# Single-residue replacements in a minibinder against a Lachnospiraceae acetyltransferase

The target is [ribosomal protein bS18]-alanine N-acetyltransferase from Lachnospiraceae.

Target sequence: MQQIKTMEPAQVGEVCRIGRQNFTHPWSEQDYMEHLKDDERIYLVAECEGDVAGSCVFFCSFETADLCNVTVDERCRRRGLAEALLREAFERCLDKGVEQVLLEVRESNVAAISLYEKLGFAVISRRRGYYRDPQEDALIMQKHL

Starting binder sequence: PSEEERAELQELLVEYREAIAELFGEIMVLRAELAAVKALGESVDKARQVKALKDEITELKIDIMQNDNNITVVKYELAQN

Co-folded model of the target and the binder:
């Protein structure tokens, strides 16, 4: 049974493990814990049969939310978990009065870009050399809620 | 990183956090301008003015995102021994 829930402190270790699979500069446990209870942030996990299978973090400031990260355990990919995480996050954003979501993504990340386009994001800008290791441009994408 | 490199990275964190605070201040000014424009009666220029202000706010938000990413990278480097 797949469920999307608010992230709890006890789950941060597994979220970090998954993050190390997916990011060049993954967040630490301290990074997650610093703001876990902040009203401006939305921390969600996807659980598969009770196990953490993915997560996302949004930061809300007034009418705009940033999709800070979204990850799915490599063993759980292709099950629609990233889409489920993001759709629940959009509902949480709407409840907070958010009107748009912004994100940045490596221009080479075709799979993520395809998912974001499916969810209503469009490219609005590009930032040269935004990413490191390797250096790469970011696409800035926007979704109107 | 060395003790000197750690001190430099800590200074960068301060700089990025200060930049974020300044950008939010700029956004607050633009949000006040946007609210004033929205309160005006319908005019030929109202839609254009609203769009221009929203675009400026979005650009500042993107600048904040870049500073947040820089903070993430610096925090990661500080965590390495």
């Amino acid at each position: 049974m797949q469920q999307i829930k608010t992230m709890e402190p006890a789950q941060v270790g597994e979220v970090c493990r998954i993050g190390r699979q997916n990011f060049t500069h993954p967040w630490s446990e301290q990074d997650y814990m610093e703001h876990l209870k902040d009203d401006e942030r939305i921390y969600l996990v996807a659980e598969c049969e009770g196990d953490v299978a993915g997560s996302c973090v949004f930061f809300c400031s007034f009418e705009t939310a940033d999709l800070c990260n979204v990850t799915v355990d490599e063993r759980c990919r292709r099950r629609g978990l990233a889409e489920a995480l993001l759709r629940e996050a959009f509902e949480r954003c709407l409840d907070k009065g958010v009107e748009q979501v912004l994100l940045e993504v490596r221009e080479s990340n075709v799979a993520a870009i395809s998912l974001y386009e499916k969810l209503g994001f469009a490219v609005i800008s590009r930032r040269r050399g935004y990413y490191r290791d390797p250096q790469e441009d970011a696409l800035i994408m926007q979704k109107h809620l | 990183p060395s003790e000197e490199e750690r001190a430099e990275l800590q200074e960068l964190l301060v700089e990025y956090r200060e930049a974020i605070a300044e950008l939010f201040g700029e956004i607050m000014v633009l949000r006040a301008e946007l609210a004033a424009v929205k309160a005006l009666g319908e005019s030929v220029d109202k839609a254009r003015q609203v769009k221009a202000l929203k675009d400026e706010i979005t650009e500042l938000k993107i600048d904040i995102m870049q500073n947040d990413n820089n903070i993430t990278v610096v925090k990661y480097e500080l965590a390495q021994n």

The structures and binding effects described here, however plausible, come from computation and have not been measured.

## 1. K61N

Replacement K61N, in binder helix 2, makes predicted binding much weaker than that of the starting design, which remains the baseline. K61 hydrogen-bonds to the backbone of target S61 and lies against T64, whereas the variant cannot be placed reliably on the target. Asparagine may be too short to reach these partners.

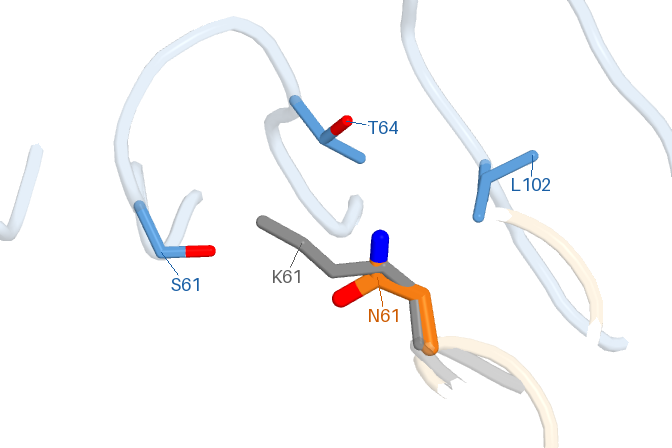
K61N laid onto the baseline pose near target S61, T64 and L102, with the old side chain gray, the new one orange and target residues blue. Here and below, any dashes link polar atoms that lie close in one sampled model; the text goes by what most predictions agree on, which may be fewer bonds.

## 2. R31Y

In helix 1, R31Y is predicted to diminish binding sharply. The arginine rests on target F62 and forms a salt bridge with E63. Tyrosine could in principle pack against F62 but offers no positive charge, which may explain why no dependable binding mode emerges.

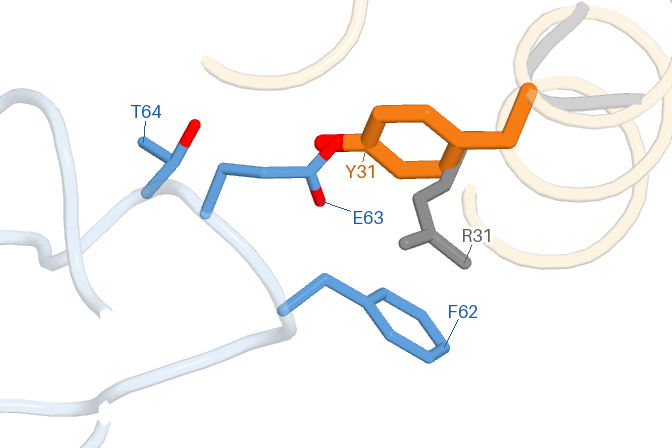
R31Y laid onto the baseline pose, with target F62, E63 and T64.

## 3. E59I

The helix 2 variant E59I comes out far behind in the prediction. Binder E59 forms a salt bridge with target R127, while the nonpolar isoleucine finds no lasting partner on the target. The lost charge pair is the likely cost.

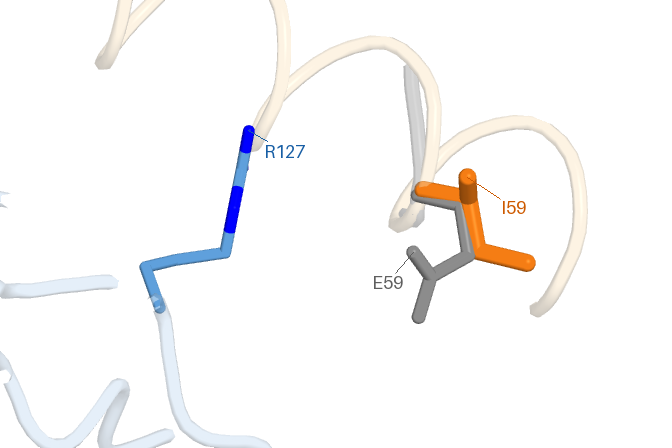
E59I beside target R127.

## 4. E59S

With E59S, predicted binding is also much weaker. Serine cannot replace the salt bridge to target R127, and the binder's placement becomes uncertain. Since neither a nonpolar nor a small polar residue serves, the site appears to need glutamate's charge, its reach or both.

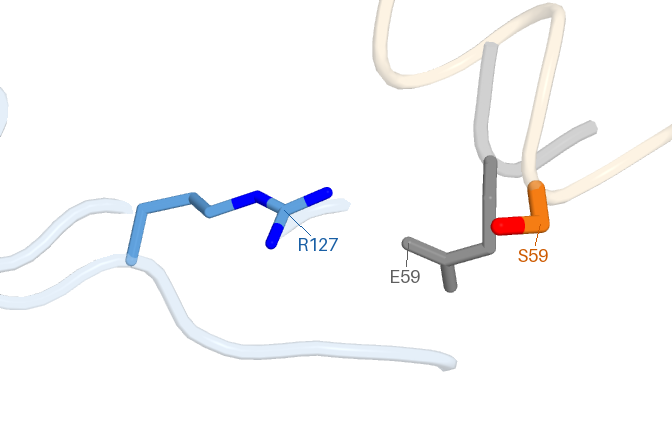
E59S with target R127.

## 5. N69H

N69H, further along helix 2, is predicted to boost binding and is carried into the baseline. Asparagine contacts target Y130, while histidine lies against both Y130 and Y131. Its flat aromatic ring plausibly suits this pair of loop tyrosines. Elsewhere, binder I27 gains a contact with target F62.

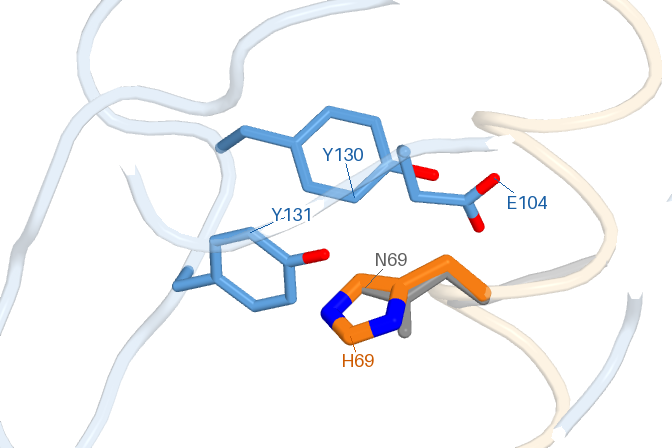
N69H near target E104, Y130 and Y131.

## 6. T72R

By the score, the helix 2 replacement T72R is about level with the N69H baseline, and it is not kept. Threonine only grazes target H25 and W27; arginine leans on W27 and forms a salt bridge with D31. The cost of desolvating and ordering a long, charged side chain may offset these gains.

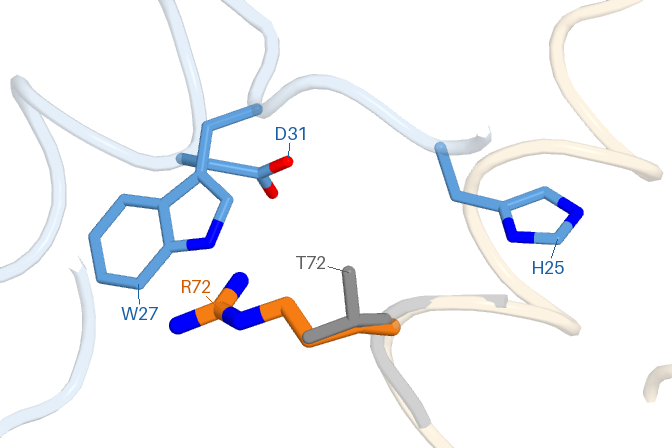
T72R with target H25, W27 and D31.

## 7. M65W

M65W, in helix 2, is far inferior by the score. Methionine nestles among target strand residues D66, L102, L103 and E104, and its backbone hydrogen-bonds to Y130. Tryptophan keeps all of this, adding a hydrogen bond to D66 and a contact with I140. However, binder F24 loses target F59 and S61, and binder I27 loses F62, suggesting that the bulky ring shifts the binder at the expense of helix 1.

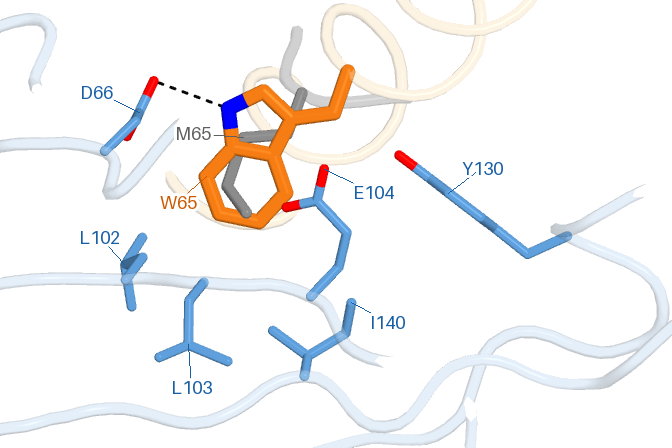
M65W among target D66, L102, L103, E104, Y130 and I140.

## 8. F24K

Predicted binding is far weaker with F24K in helix 1. In the baseline, the phenylalanine sits against target F59, S61 and F62. Lysine makes no consistent contact, and binder I27 also parts from F62. A flexible, charged side chain seems a poor match for this largely aromatic patch.

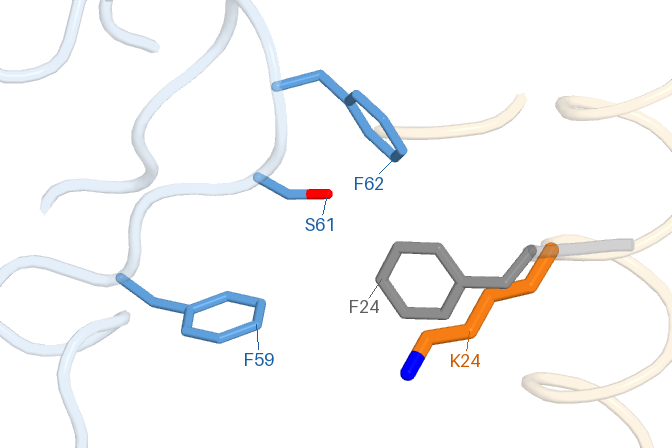
F24K facing target F59, S61 and F62.

## 9. F24L

F24L likewise finishes far behind the baseline in the prediction. Although hydrophobic, leucine fails to hold target F59, S61 and F62, and binder I27 again loses F62. Binder E77 also comes close to target D133, a potentially repulsive pairing. Together with F24K, this suggests that the patch needs the size and flat face of a ring.

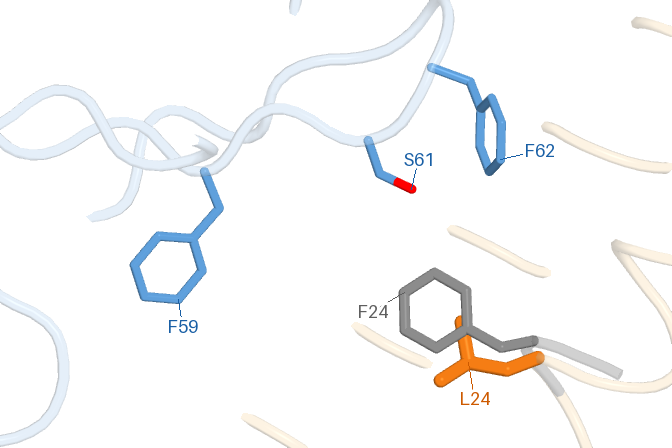
F24L facing target F59, S61 and F62.

## 10. T72W

T72W is predicted to diminish binding. Tryptophan packs against target H25 and W27, which threonine hardly reaches, but binder V73 loses H25 and binder K75 loses its salt bridge to D31. Binder H69 gains a hydrogen bond to the backbone of target Y130, while the M65 backbone loses its bond to that tyrosine. The rigid ring may disturb its neighbours in a way that flexible arginine avoids.

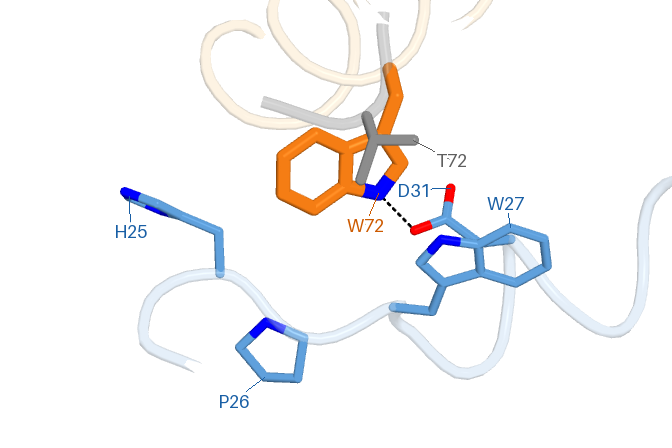
T72W with target H25, P26, W27 and D31.

## 11. M65F

The M65F variant shows much weaker predicted binding. Phenylalanine retains target D66, L102 and E104 and the backbone hydrogen bond to Y130, but trades L103 for I140. Binder F24 and I27 lose the same contacts as with tryptophan, supporting the inference that slender methionine lets both helices settle on the target more readily than a ring does.

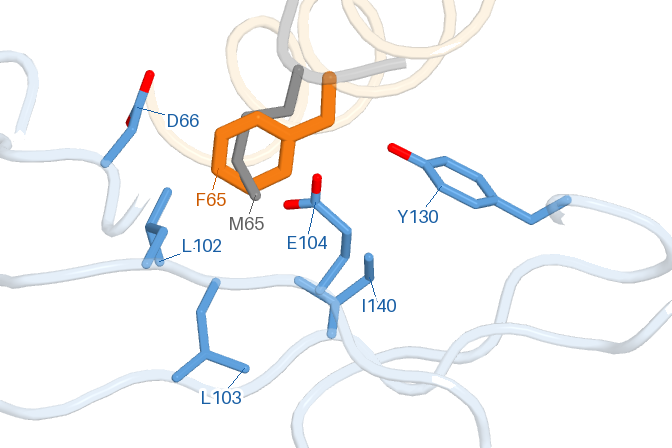
M65F among target D66, L102, L103, E104, Y130 and I140.

## 12. V73M

V73M, in helix 2, proves greatly inferior by the score. Methionine keeps valine's contact with target H25 and extends to R132, while binder I62 loses target R127. As with T72W, hydrogen bonding to target Y130 passes from binder M65 to H69. The longer side chain may nudge the helix out of position, though the contacts do not clearly explain so large a drop.

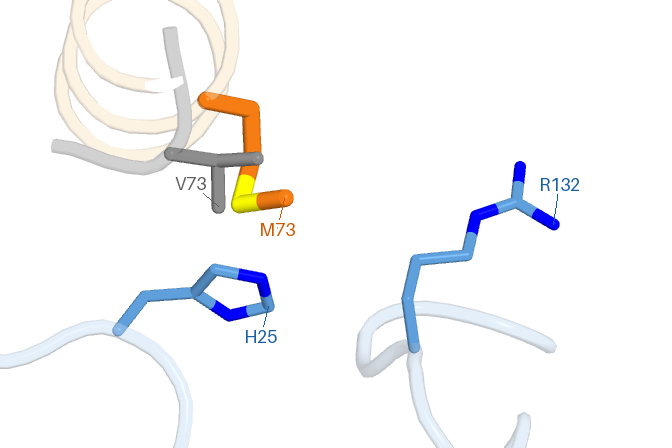
V73M with target H25 and R132.

## 13. K61Y

With K61Y, predicted binding is stronger, and the replacement joins N69H in the baseline. Lysine hydrogen-bonds to target S61 and touches T64. Tyrosine bonds to both the backbone and side chain of S61 and packs against S61 and T64, although binder I27 loses target F62. Unlike asparagine, it probably has the reach for this site, with a ring that holds its hydroxyl in place.

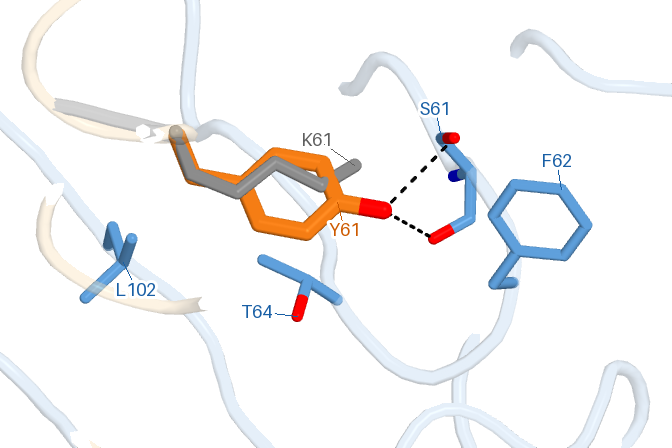
K61Y near target S61, F62, T64 and L102.

## 14. R31T

R31T comes out far behind the N69H/K61Y baseline in the prediction. Without the arginine that covers target F62 and pairs with E63, the complex has no trustworthy arrangement. Small threonine and large tyrosine both fare poorly, pointing to a need for a long, positively charged side chain.

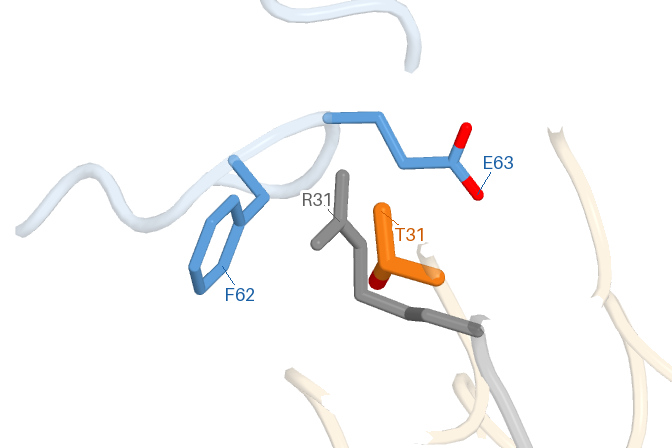
R31T beside target F62 and E63.

## 15. Y76L

Y76L, late in helix 2, is predicted to diminish binding. Tyrosine spans target H25 and P26, whereas leucine touches only H25. Binder M65 loses target D66 and its hydrogen bond to Y130, and binder H69 gives up Y131 while bonding to the Y130 backbone. Binder I27 regains target F62, apparently too little to compensate.

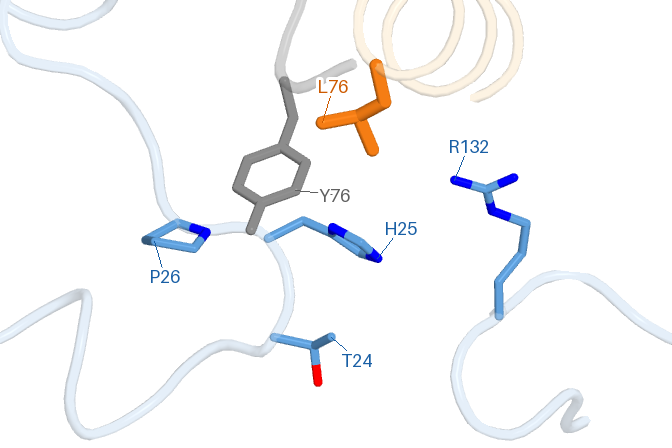
Y76L with target T24, H25, P26 and R132.

## 16. Y76S

By the score, Y76S is also inferior to the baseline. Serine touches and hydrogen-bonds to target H25 but lacks tyrosine's contact with P26, and binder Y61 loses its bond to the side chain of target S61. Both replacements of Y76 give up P26, so an aromatic ring against this proline probably matters.

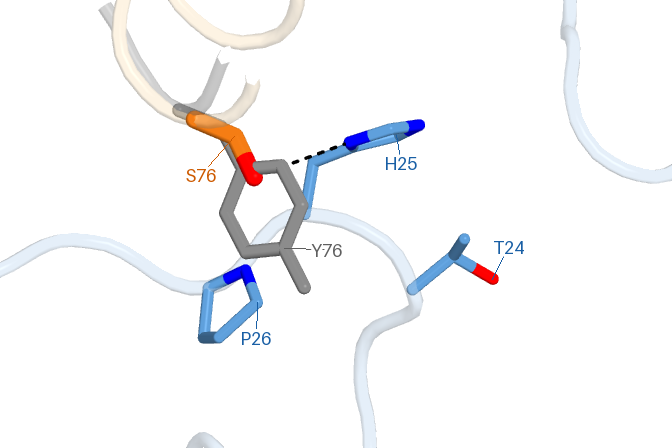
Y76S with target T24, H25 and P26.

## 17. I62V

I62V, in helix 2, leaves predicted binding essentially unchanged, and the baseline keeps isoleucine. Both β-branched residues lie against target R127 and I140, so isoleucine's extra carbon appears to contribute little.

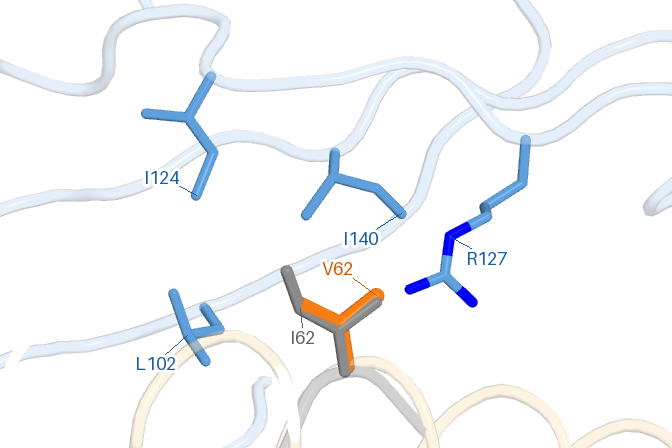
I62V among target L102, I124, R127 and I140.

## 18. Q66H

The helix 2 variant Q66H comes out roughly even in the prediction and is not adopted. Glutamine in the baseline rests on target Y130, and histidine does the same. In contrast to position 69, the ring finds no additional partner, which may explain the tie.

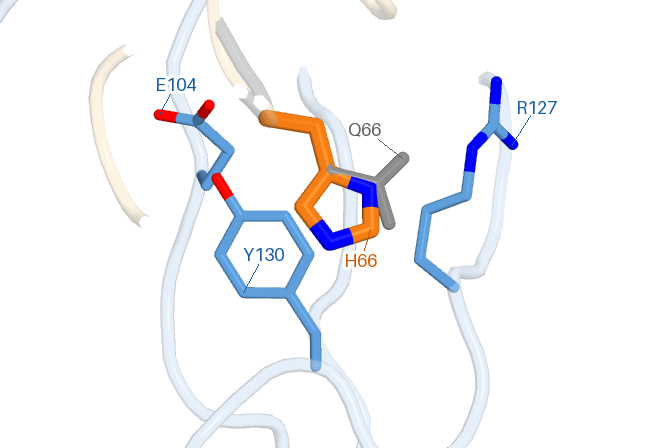
Q66H near target E104, R127 and Y130.

## Final design and target preferences

The best design is N69H/K61Y. Its predicted binding is much stronger than that of the starting design, and its interface is modelled with confidence.

Final binder sequence: PSEEERAELQELLVEYREAIAELFGEIMVLRAELAAVKALGESVDKARQVKALKDEITELYIDIMQNDHNITVVKYELAQN

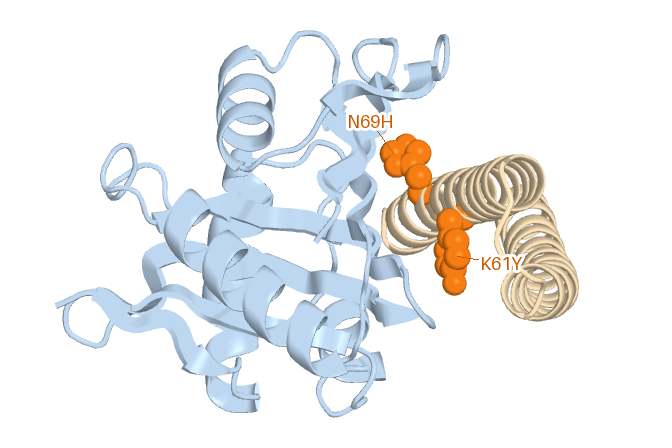
The final complex, with the target pale blue, the binder pale orange and the N69H/K61Y side chains as orange spheres.

On binder helix 2, the predictions favor a flexible methionine at 65 against the target strands around L102, a tyrosine at 61 to hydrogen-bond with target S61, and a histidine at 69 against target Y130 and Y131. The target's H25–P26 loop is best served by a compact valine at 73 and an aromatic ring at 76. On helix 1, they favor phenylalanine at 24 against target F59.

They also favor matched charges, with binder R31 opposite target E63 and binder E59 opposite target R127. Binder M28, T58, D63 and K75 make further contacts, but their importance is untested. Position 62 tolerates valine, 66 histidine and 72 arginine, without predicted gain.

The predictions argue against removing the charge at 31 or 59, shortening 61 to asparagine, giving up the rings at 24 or 76, placing a large ring at 65 or 72, or lengthening 73. Extra contacts at one position are a poor guide when they come with losses elsewhere along the interface.